# A nanobody against a putative pterin-4-alpha-carbinolamine dehydratase

The starting design is a nanobody that rests all three CDR loops against a putative bacterial pterin-4-alpha-carbinolamine dehydratase. The structures and outcomes described here come from a computational model and remain unverified predictions.

Target: MQKLNLTQIKKDLNDLPGWDFTNESIHKDLSFDSYLDGIAFVSQLAIKAEEHNHHPDLTVGWCKVGVTFTTHDAGGVTANDIIMAKEVEQILNE

Starting nanobody: QVQLVESGGGLAQAGGSLRLSCAASGRTRARLNMAWFRQPPGKEREFVAAGDWSEGSTYYADSVKGRFTISRDNAKNTVYLQMNSLKPEDTAVYYCAAVNGNWSDTPNQYQYWGQGTQVTVSS

Predicted structure:
Amino acid sequence: MQKLNLTQIKKDLNDLPGWDFTNESIHKDLSFDSYLDGIAFVSQLAIKAEEHNHHPDLTVGWCKVGVTFTTHDAGGVTANDIIMAKEVEQILNE
Amino acid sequence: QVQLVESGGGLAQAGGSLRLSCAASGRTRARLNMAWFRQPPGKEREFVAAGDWSEGSTYYADSVKGRFTISRDNAKNTVYLQMNSLKPEDTAVYYCAAVNGNWSDTPNQYQYWGQGTQVTVSS
């Protein structure tokens, strides 16, 4: 996958509210009603990450999950990262 | 799907107070961060106030600091905007907004929007 330029990233993020672009990555912070709701979200995301062979960096705190996507081999955000952010949004809206 | 309903707008005199409410209904897996924006006559929508669910922090536009207070009732999924020391410049349509991600002072970062409630402050 080719690294997206800033214009392409801005366009894609217009459809992904709550996602920030920083440090050659896209990131979203999520809060949950319980710790276990956050863990359940992570578990569902992990299944999608395995299916796409494209994985997030995750932080898991008390009722909080941070999700970061980047493509290390490309040195930045690619279409794969945008696809995975859309998968996150699908899980959140289920 | 999430729906936001604002209430509490109306007419006030300068120096007066109003309290806006925004009730969120519907479900997402993650909690929503909620914010207030306003659109003055003939101007673009501008940031007013936001709360950060995870940290309990609040953020305000410079023009309303010290006069407006955002608060939240988690049990009711409702956010409030207490507006004190109102000025004619506060006249605007006030919008509630929500996102299941980071708070922001820019409107395009919000996923859900209410229909708005008019606030008019007379001299």
């Amino acid at each position: 996958m080719q690294k997206l330029n800033l214009t392409q990233i801005k366009k894609d993020l217009n459809d992904l509210p709550g996602w920030d672009f920083t440090n050659e990555s896209i990131h979203k912070d999520l809060s949950f009603d319980s710790y276990l709701d956050g863990i359940a979200f992570v578990s569902q995301l992990a299944i999608k990450a395995e299916e796409h062979n494209h994985h997030p960096d995750l932080t898991v705190g008390w009722c909080k999950v941070g999700v970061t996507f980047t493509t290390h081999d490309a040195g930045g955000v690619t279409a794969n990262d945008i696809i995975m952010a859309k998968e996150v949004e699908q899980i959140l809206n289920e | 799907q999430v729906q936001l309903v604002e209430s509490g707008g109306g007419l006030a005199q300068a120096g007066g107070s109003l309290r806006l409410s925004c009730a969120a209904s519907g479900r997402t897996r993650a909690r929503l961060n909620m914010a207030w924006f306003r659109q003055p006559p003939g101007k673009e929508r501008e940031f007013v106030a936001a709360g950060d669910w995870s940290e309990g922090s609040t953020y305000y536009a410079d023009s309303v600091k010290g006069r407006f207070t955002i608060s939240r009732d988690n049990a009711k999924n409702t956010v409030y905007l207490q507006m004190n020391s109102l000025k004619p410049e506060d006249t605007a349509v006030y919008y509630c907004a929500a996102v299941n991600g980071n708070w922001s002072d820019t409107p395009n970062q919000y996923q859900y929007w209410g229909q708005g409630t008019q606030v008019t402050v007379s001299s």

Numbering is sequential along each chain. In CDR1, Arg29 reaches target Gln44, Ile91, Leu92 and Glu94, while Ala30 and Arg31 lie along target Leu30 to Asp33. Ser54 of CDR2 touches target Lys64. CDR3 covers target Pro17, Gly18, Lys28 and Asp29.

Each mutant is compared with the template, the best design so far. Replacements always refer to the nanobody.

## The loops along the target's Lys28–Ser31 strand

The pair p.Gly101Lys and p.Asn102Arg is predicted to be highly deleterious. In the template, Gly101 grazes target Lys28 and Asp29, and Asn102 rests against Asp29. The mutant cannot be placed reliably, perhaps because long side chains crowd this strand.

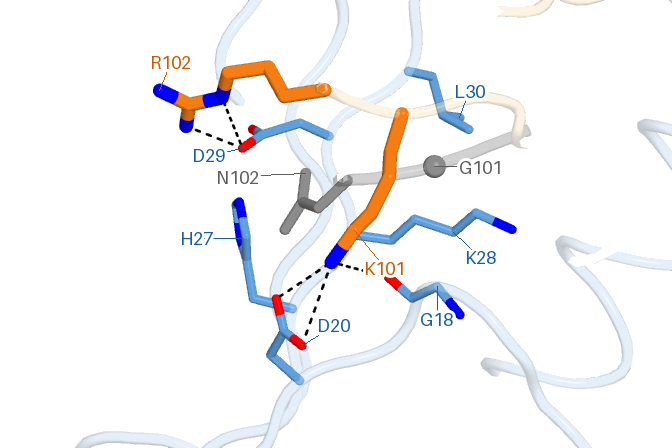
Replacements p.Gly101Lys and p.Asn102Arg near target Lys28 and Asp29, with old side chains gray, new ones orange and target residues blue. Each close-up shows one of several predicted models, with close polar atoms joined by dashes; a bond that most other predictions lack is treated as absent in the text.

With p.Arg29Ser and p.Ala30Tyr, predicted binding is sharply reduced, and no dependable arrangement emerges. Serine is too short to reproduce Arg29's hydrogen bond to target Gln44 and salt bridge to Glu94. Tyrosine may also overfill the spot where Ala30 meets target Leu30 and Phe32.

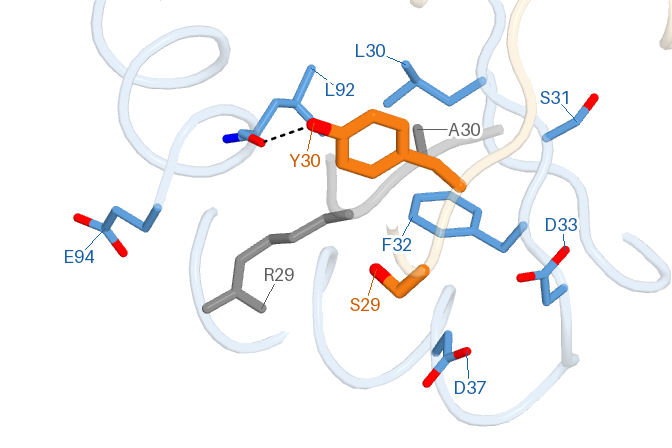
Replacements p.Arg29Ser and p.Ala30Tyr near target Leu30, Phe32 and Glu94.

Combining p.Gly101Pro with p.Asn102Leu is predicted to destabilize the complex severely, leaving its geometry uncertain. Proline restricts the backbone, and leucine brings a nonpolar group to where Asn102 met target Asp29. Either could disturb the loop's fit.

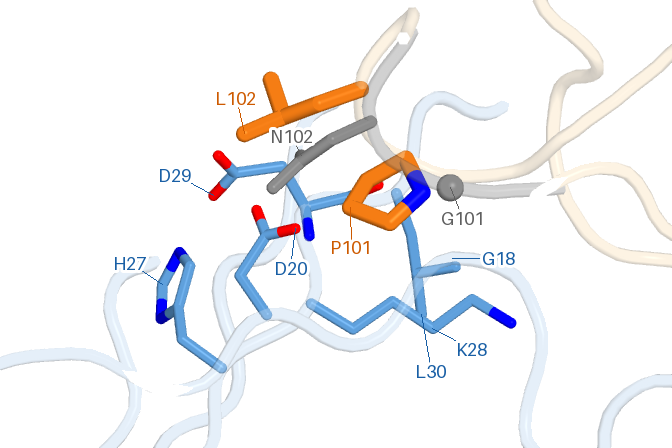
Replacements p.Gly101Pro and p.Asn102Leu, overlaid on the template's pose, near target Lys28 and Asp29.

Under p.Gly101Gln and p.Tyr110Trp, the modelled interface deteriorates drastically, with no trustworthy placement. Tyr110 only brushed target Pro17. The recurring loss of Gly101 suggests a need for glycine's small size or flexibility, although tryptophan may share the blame.

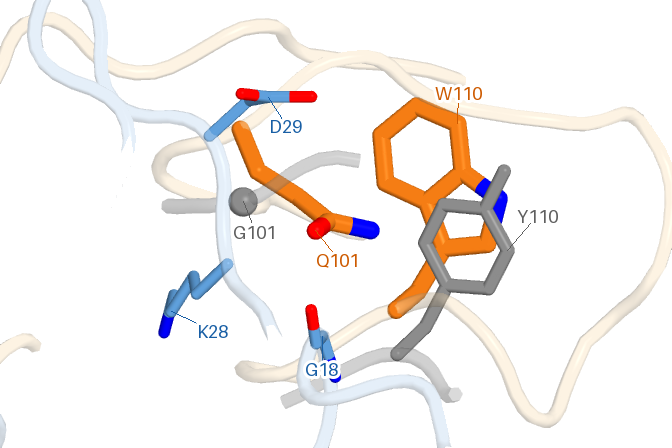
Replacements p.Gly101Gln and p.Tyr110Trp, shown with target Gly18, Lys28 and Asp29.

The mutant carrying p.Ser54Pro and p.Tyr112Gln has reduced predicted binding. Ser54 lay against target Lys64 and Tyr112 skimmed target Asn93, but neither new residue keeps a steady contact. The backbone hydrogen bond from nanobody Asn100 to target Lys28 also disappears, suggesting a wider shift.

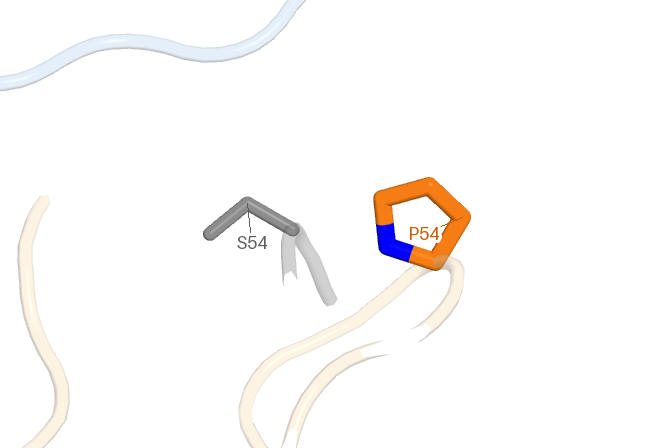
Replacement p.Ser54Pro, with the old nanobody overlaid on the new pose and no target residue near enough to draw.

Together, p.Arg31Gly and p.Tyr110Gln are predicted to be very harmful, and the model finds no convincing complex. Arg31 paired its backbone with target Ser31, lay against Phe32 and formed a salt bridge with Asp33. Losing that side chain plausibly costs more than losing Tyr110's faint contact.

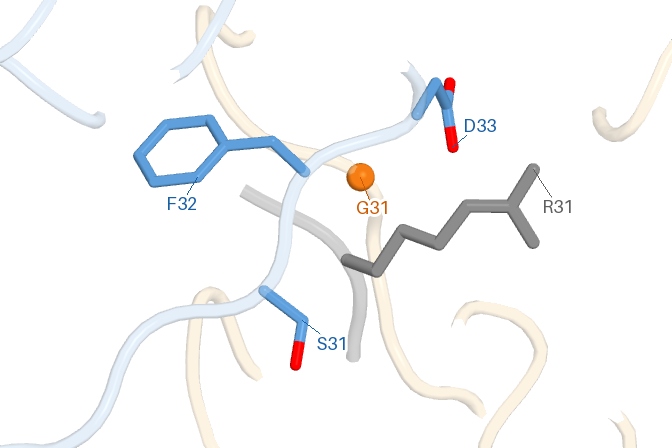
Replacement p.Arg31Gly beside target Ser31, Phe32 and Asp33.

The pair p.Asn102Gly and p.Tyr110Leu is predicted to be beneficial and becomes the template. Where Asn102 leaned on target Asp29, Gly102 makes a backbone-to-backbone hydrogen bond, perhaps because glycine allows a closer approach. Leu110 has no steady contact. Elsewhere, the Ser54 backbone bonds to target Lys64 and Gln109 bonds to the backbone of target Leu13, although nanobody Glu55 now sits near the like-charged target Asp29.

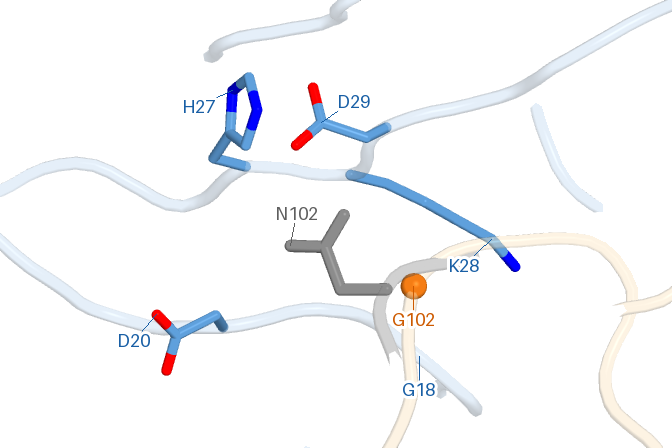
Replacement p.Asn102Gly near target Lys28 and Asp29.

## Charged and polar contacts around the strand

With p.Arg29Ala and p.Glu55Tyr, the modelled interface deteriorates badly and its arrangement is unresolved. Removing Glu55's charge should ease repulsion from target Asp29. Any benefit may be outweighed by tyrosine's bulk or by alanine's inability to reach target Gln44 and Glu94.

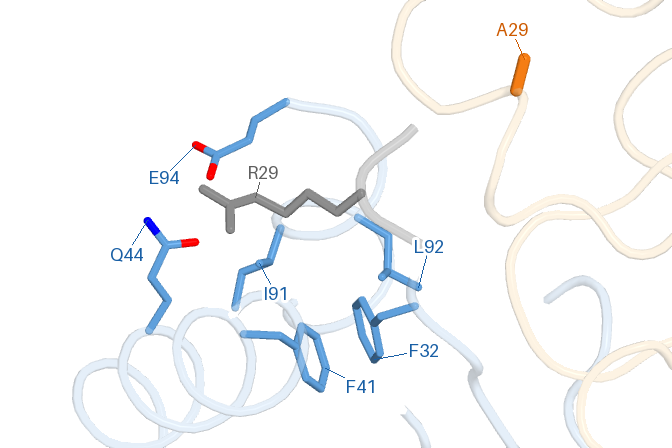
Replacement p.Arg29Ala, overlaid on the template's pose, near target Gln44, Ile91 and Glu94.

Introducing p.Arg31Lys and p.Asn100Asp is predicted to destabilize the complex. Lys31 keeps the contacts with target Ser31 and Phe32 but lacks the salt bridge to Asp33. Asn100 hydrogen-bonded to target Lys28 and Glu89, whereas Asp100 forms a salt bridge with the former and faces a like charge in the latter. That repulsion, and the loss of Gly102's backbone bond, may account for the decline.

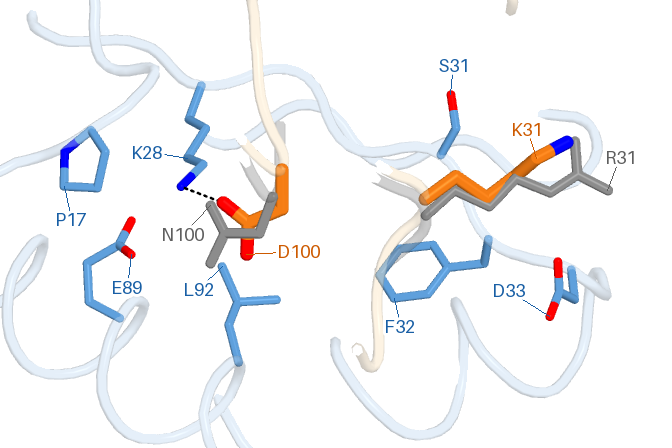
Replacements p.Asn100Asp and p.Arg31Lys near target Lys28, Glu89 and Asp33.

Predicted binding is improved by p.Val99Ile with p.Asn100Lys, and both are carried forward. Isoleucine keeps valine's nonpolar contact with target Pro17. Lys100 trades asparagine's bonds for a backbone hydrogen bond to target Lys28 and a hydrogen bond to target Asn93. Its reach may help, but the replacements are not tested separately.

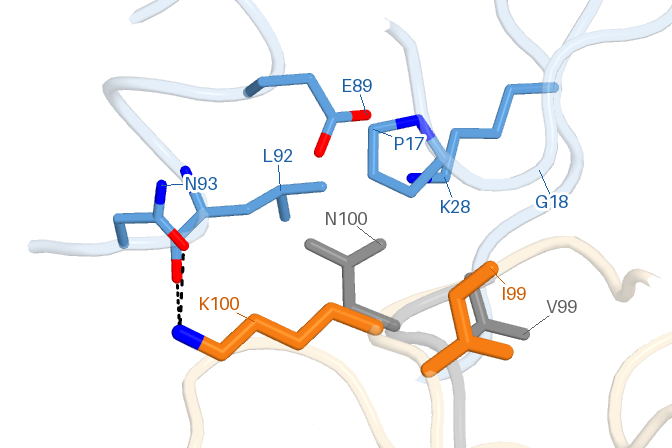
Replacements p.Asn100Lys and p.Val99Ile near target Pro17, Lys28 and Asn93.

The combination of p.Arg29Leu and p.Gln109Glu is predicted to be strongly deleterious, giving no credible placement. Leucine cannot supply Arg29's polar links to target Gln44 and Glu94. Glutamate lacks the amide hydrogens with which Gln109 probably bonds to the backbone of target Leu13 and Gly18.

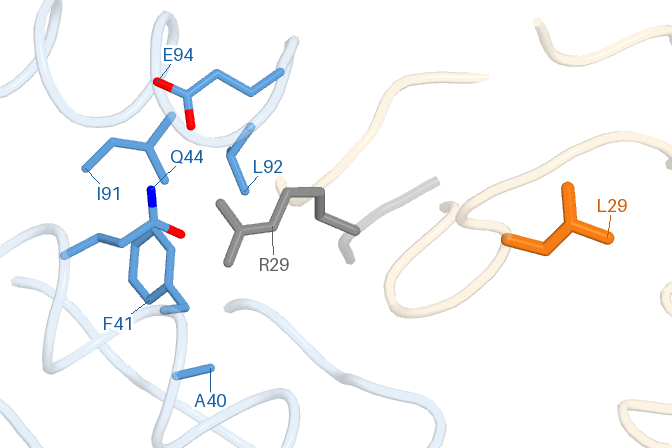
Replacement p.Arg29Leu, overlaid on the template's pose, near target Gln44, Leu92 and Glu94.

With p.Ser54Thr and p.Glu55Lys, the modelled interface improves, giving a new template. Threonine retains serine's contact with target Asp29 and backbone bond to Lys64, while also nestling against Lys64 and hydrogen-bonding to Ser31. Lys55 exchanges repulsion from target Asp29 for a salt bridge with Asp20. A positive charge seems better suited to this acidic patch.

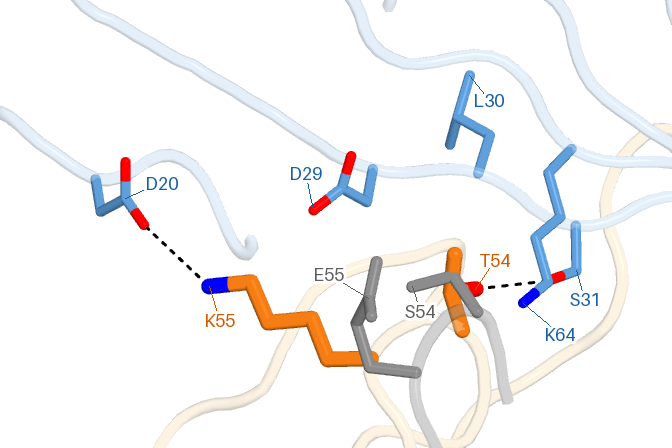
Replacements p.Ser54Thr and p.Glu55Lys among target Asp20, Asp29, Ser31 and Lys64.

Pairing p.Lys55Arg with p.Lys100Phe is predicted to be very harmful. Arg55 keeps the salt bridge to target Asp20 and adds one to Asp29. Phe100 still touches target Leu92 and bonds through its backbone to Lys28, but loses lysine's hydrogen bonds to Asn93 and the Leu92 backbone. Gln109 also lets go of target Gly18. These polar losses may outweigh the gains.

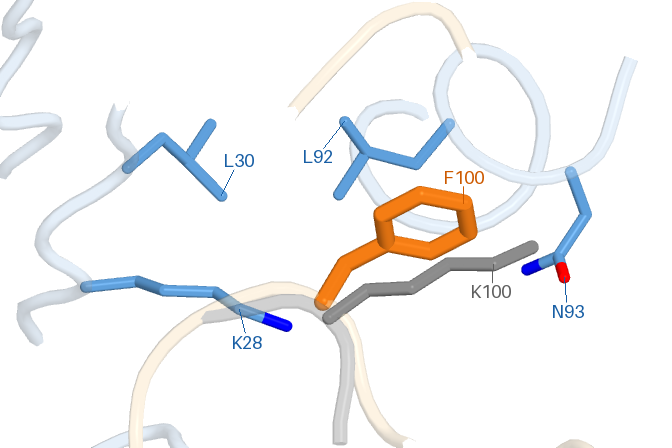
Replacement p.Lys100Phe near target Lys28, Leu92 and Asn93.

## CDR1 beside target Phe32 and CDR3 beside target Pro17

The pair p.Arg31Lys and p.Asp105Ser is predicted to be roughly neutral, and the template stays. Lysine again preserves the contacts with target Ser31 and Phe32 without the Asp33 salt bridge, which therefore appears dispensable. Position 105 makes no steady contact before or after.

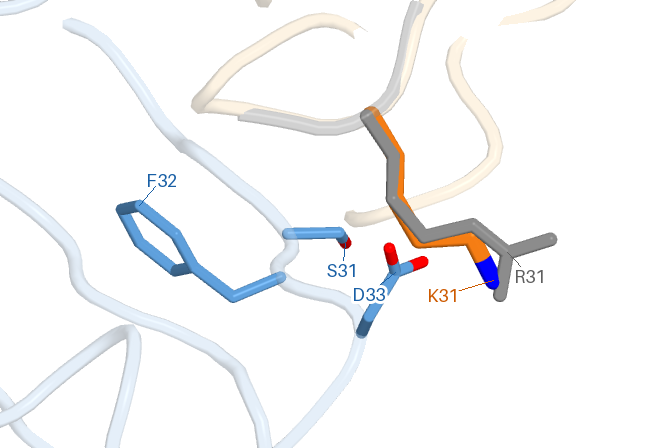
Replacement p.Arg31Lys beside target Ser31, Phe32 and Asp33.

Predicted binding is greatly reduced with p.Arg31Trp and p.Gly101Glu, and the nanobody's position becomes uncertain. Tryptophan puts a rigid ring where a flexible chain lay against target Phe32. Glutamate adds bulk and charge where glycine skimmed target Pro17, Gly18 and Lys28 to Leu30. Either could be responsible.

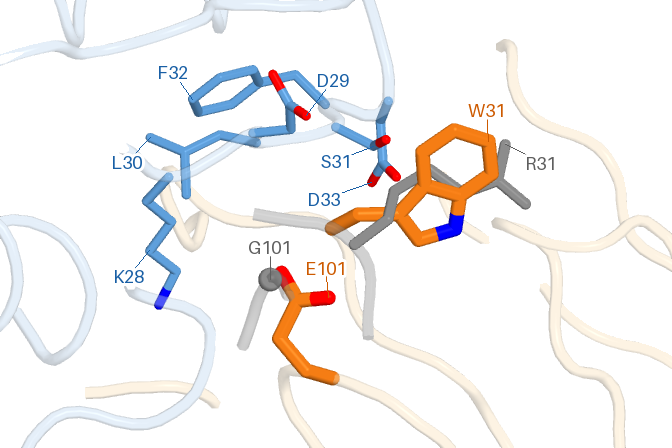
Replacements p.Arg31Trp and p.Gly101Glu along target Lys28 to Asp33.

Together, p.Gly101Ser and p.Gln109Tyr are predicted to destabilize the complex severely, again without a reliable placement. In this template, Gln109 bonds to the backbone of target Leu13, Asn14, Leu16 and Gly18, a network tyrosine is unlikely to reproduce. Even serine may be too large at position 101.

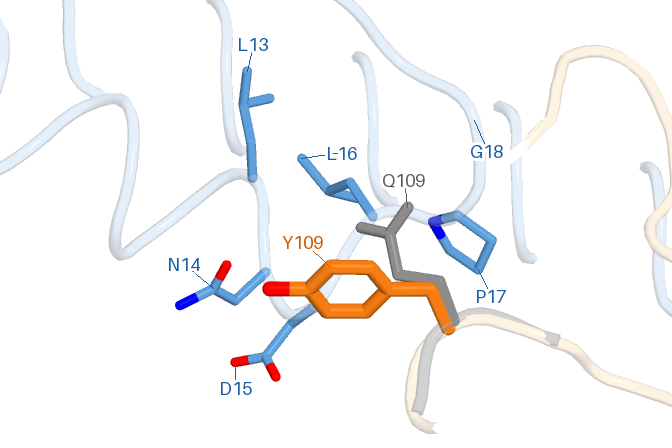
Replacement p.Gln109Tyr, overlaid on the template's pose, beside target Leu13 to Gly18.

The combination of p.Arg31Lys and p.Met34Asn is predicted to be helpful and is kept. Lys31 holds target Ser31 and Phe32, while nanobody Arg27 takes over the salt bridge to target Asp33. Gln109 gains contact with target Pro17, but Lys55 loses target Asp20, and Arg29 and Lys100 no longer rest against target Leu92. Neither residue at position 34 steadily touches the target. Since p.Arg31Lys gave no gain alongside p.Asp105Ser, Asn34 may help indirectly, though the contacts do not show how.

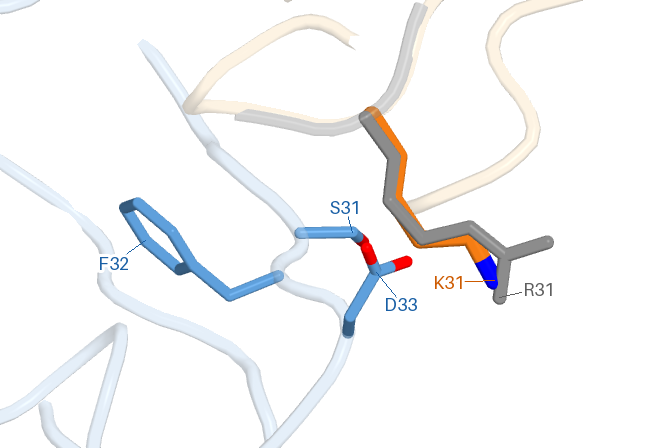
Replacement p.Arg31Lys next to target Ser31, Phe32 and Asp33.

## The whole interface

This last mutant is the best design overall, with a confidently modelled interface and predicted binding far better than at the start. It carries p.Arg31Lys, p.Met34Asn, p.Ser54Thr, p.Glu55Lys, p.Val99Ile, p.Asn100Lys, p.Asn102Gly and p.Tyr110Leu.

Final nanobody: QVQLVESGGGLAQAGGSLRLSCAASGRTRAKLNNAWFRQPPGKEREFVAAGDWTKGSTYYADSVKGRFTISRDNAKNTVYLQMNSLKPEDTAVYYCAAIKGGWSDTPNQLQYWGQGTQVTVSS

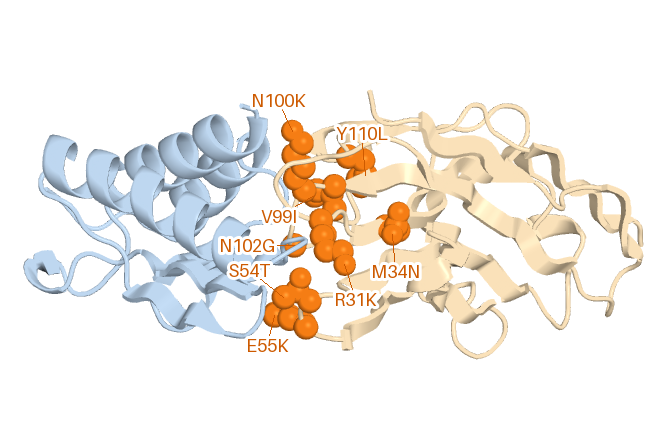
The final complex, with the target pale blue, the nanobody pale orange and side chains that differ from the start as orange spheres.

Because replacements come in pairs, individual preferences are inferences. In CDR1, the predictions favor Arg29 for target Gln44, Ile91 and Glu94, a small residue at 30, and a long, flexible cation at 31 against target Ser31 and Phe32. Arg27 can supply the charge for target Asp33. In CDR2, they favor threonine at 54 for target Ser31 and Lys64, and lysine over glutamate at 55, although its salt bridge does not persist.

In CDR3, they favor a branched nonpolar residue at 99 against target Pro17, lysine at 100 reaching target Leu92 and Asn93, glycines at 101 and 102, and glutamine at 109 for the backbone from target Leu13 to Gly18.

The predictions argue against proline at 54 and acidic or aromatic residues at 100. Above all, they argue against replacing Arg29, Gly101 or Gln109, since every mutant that does so loses its reliable placement on the target.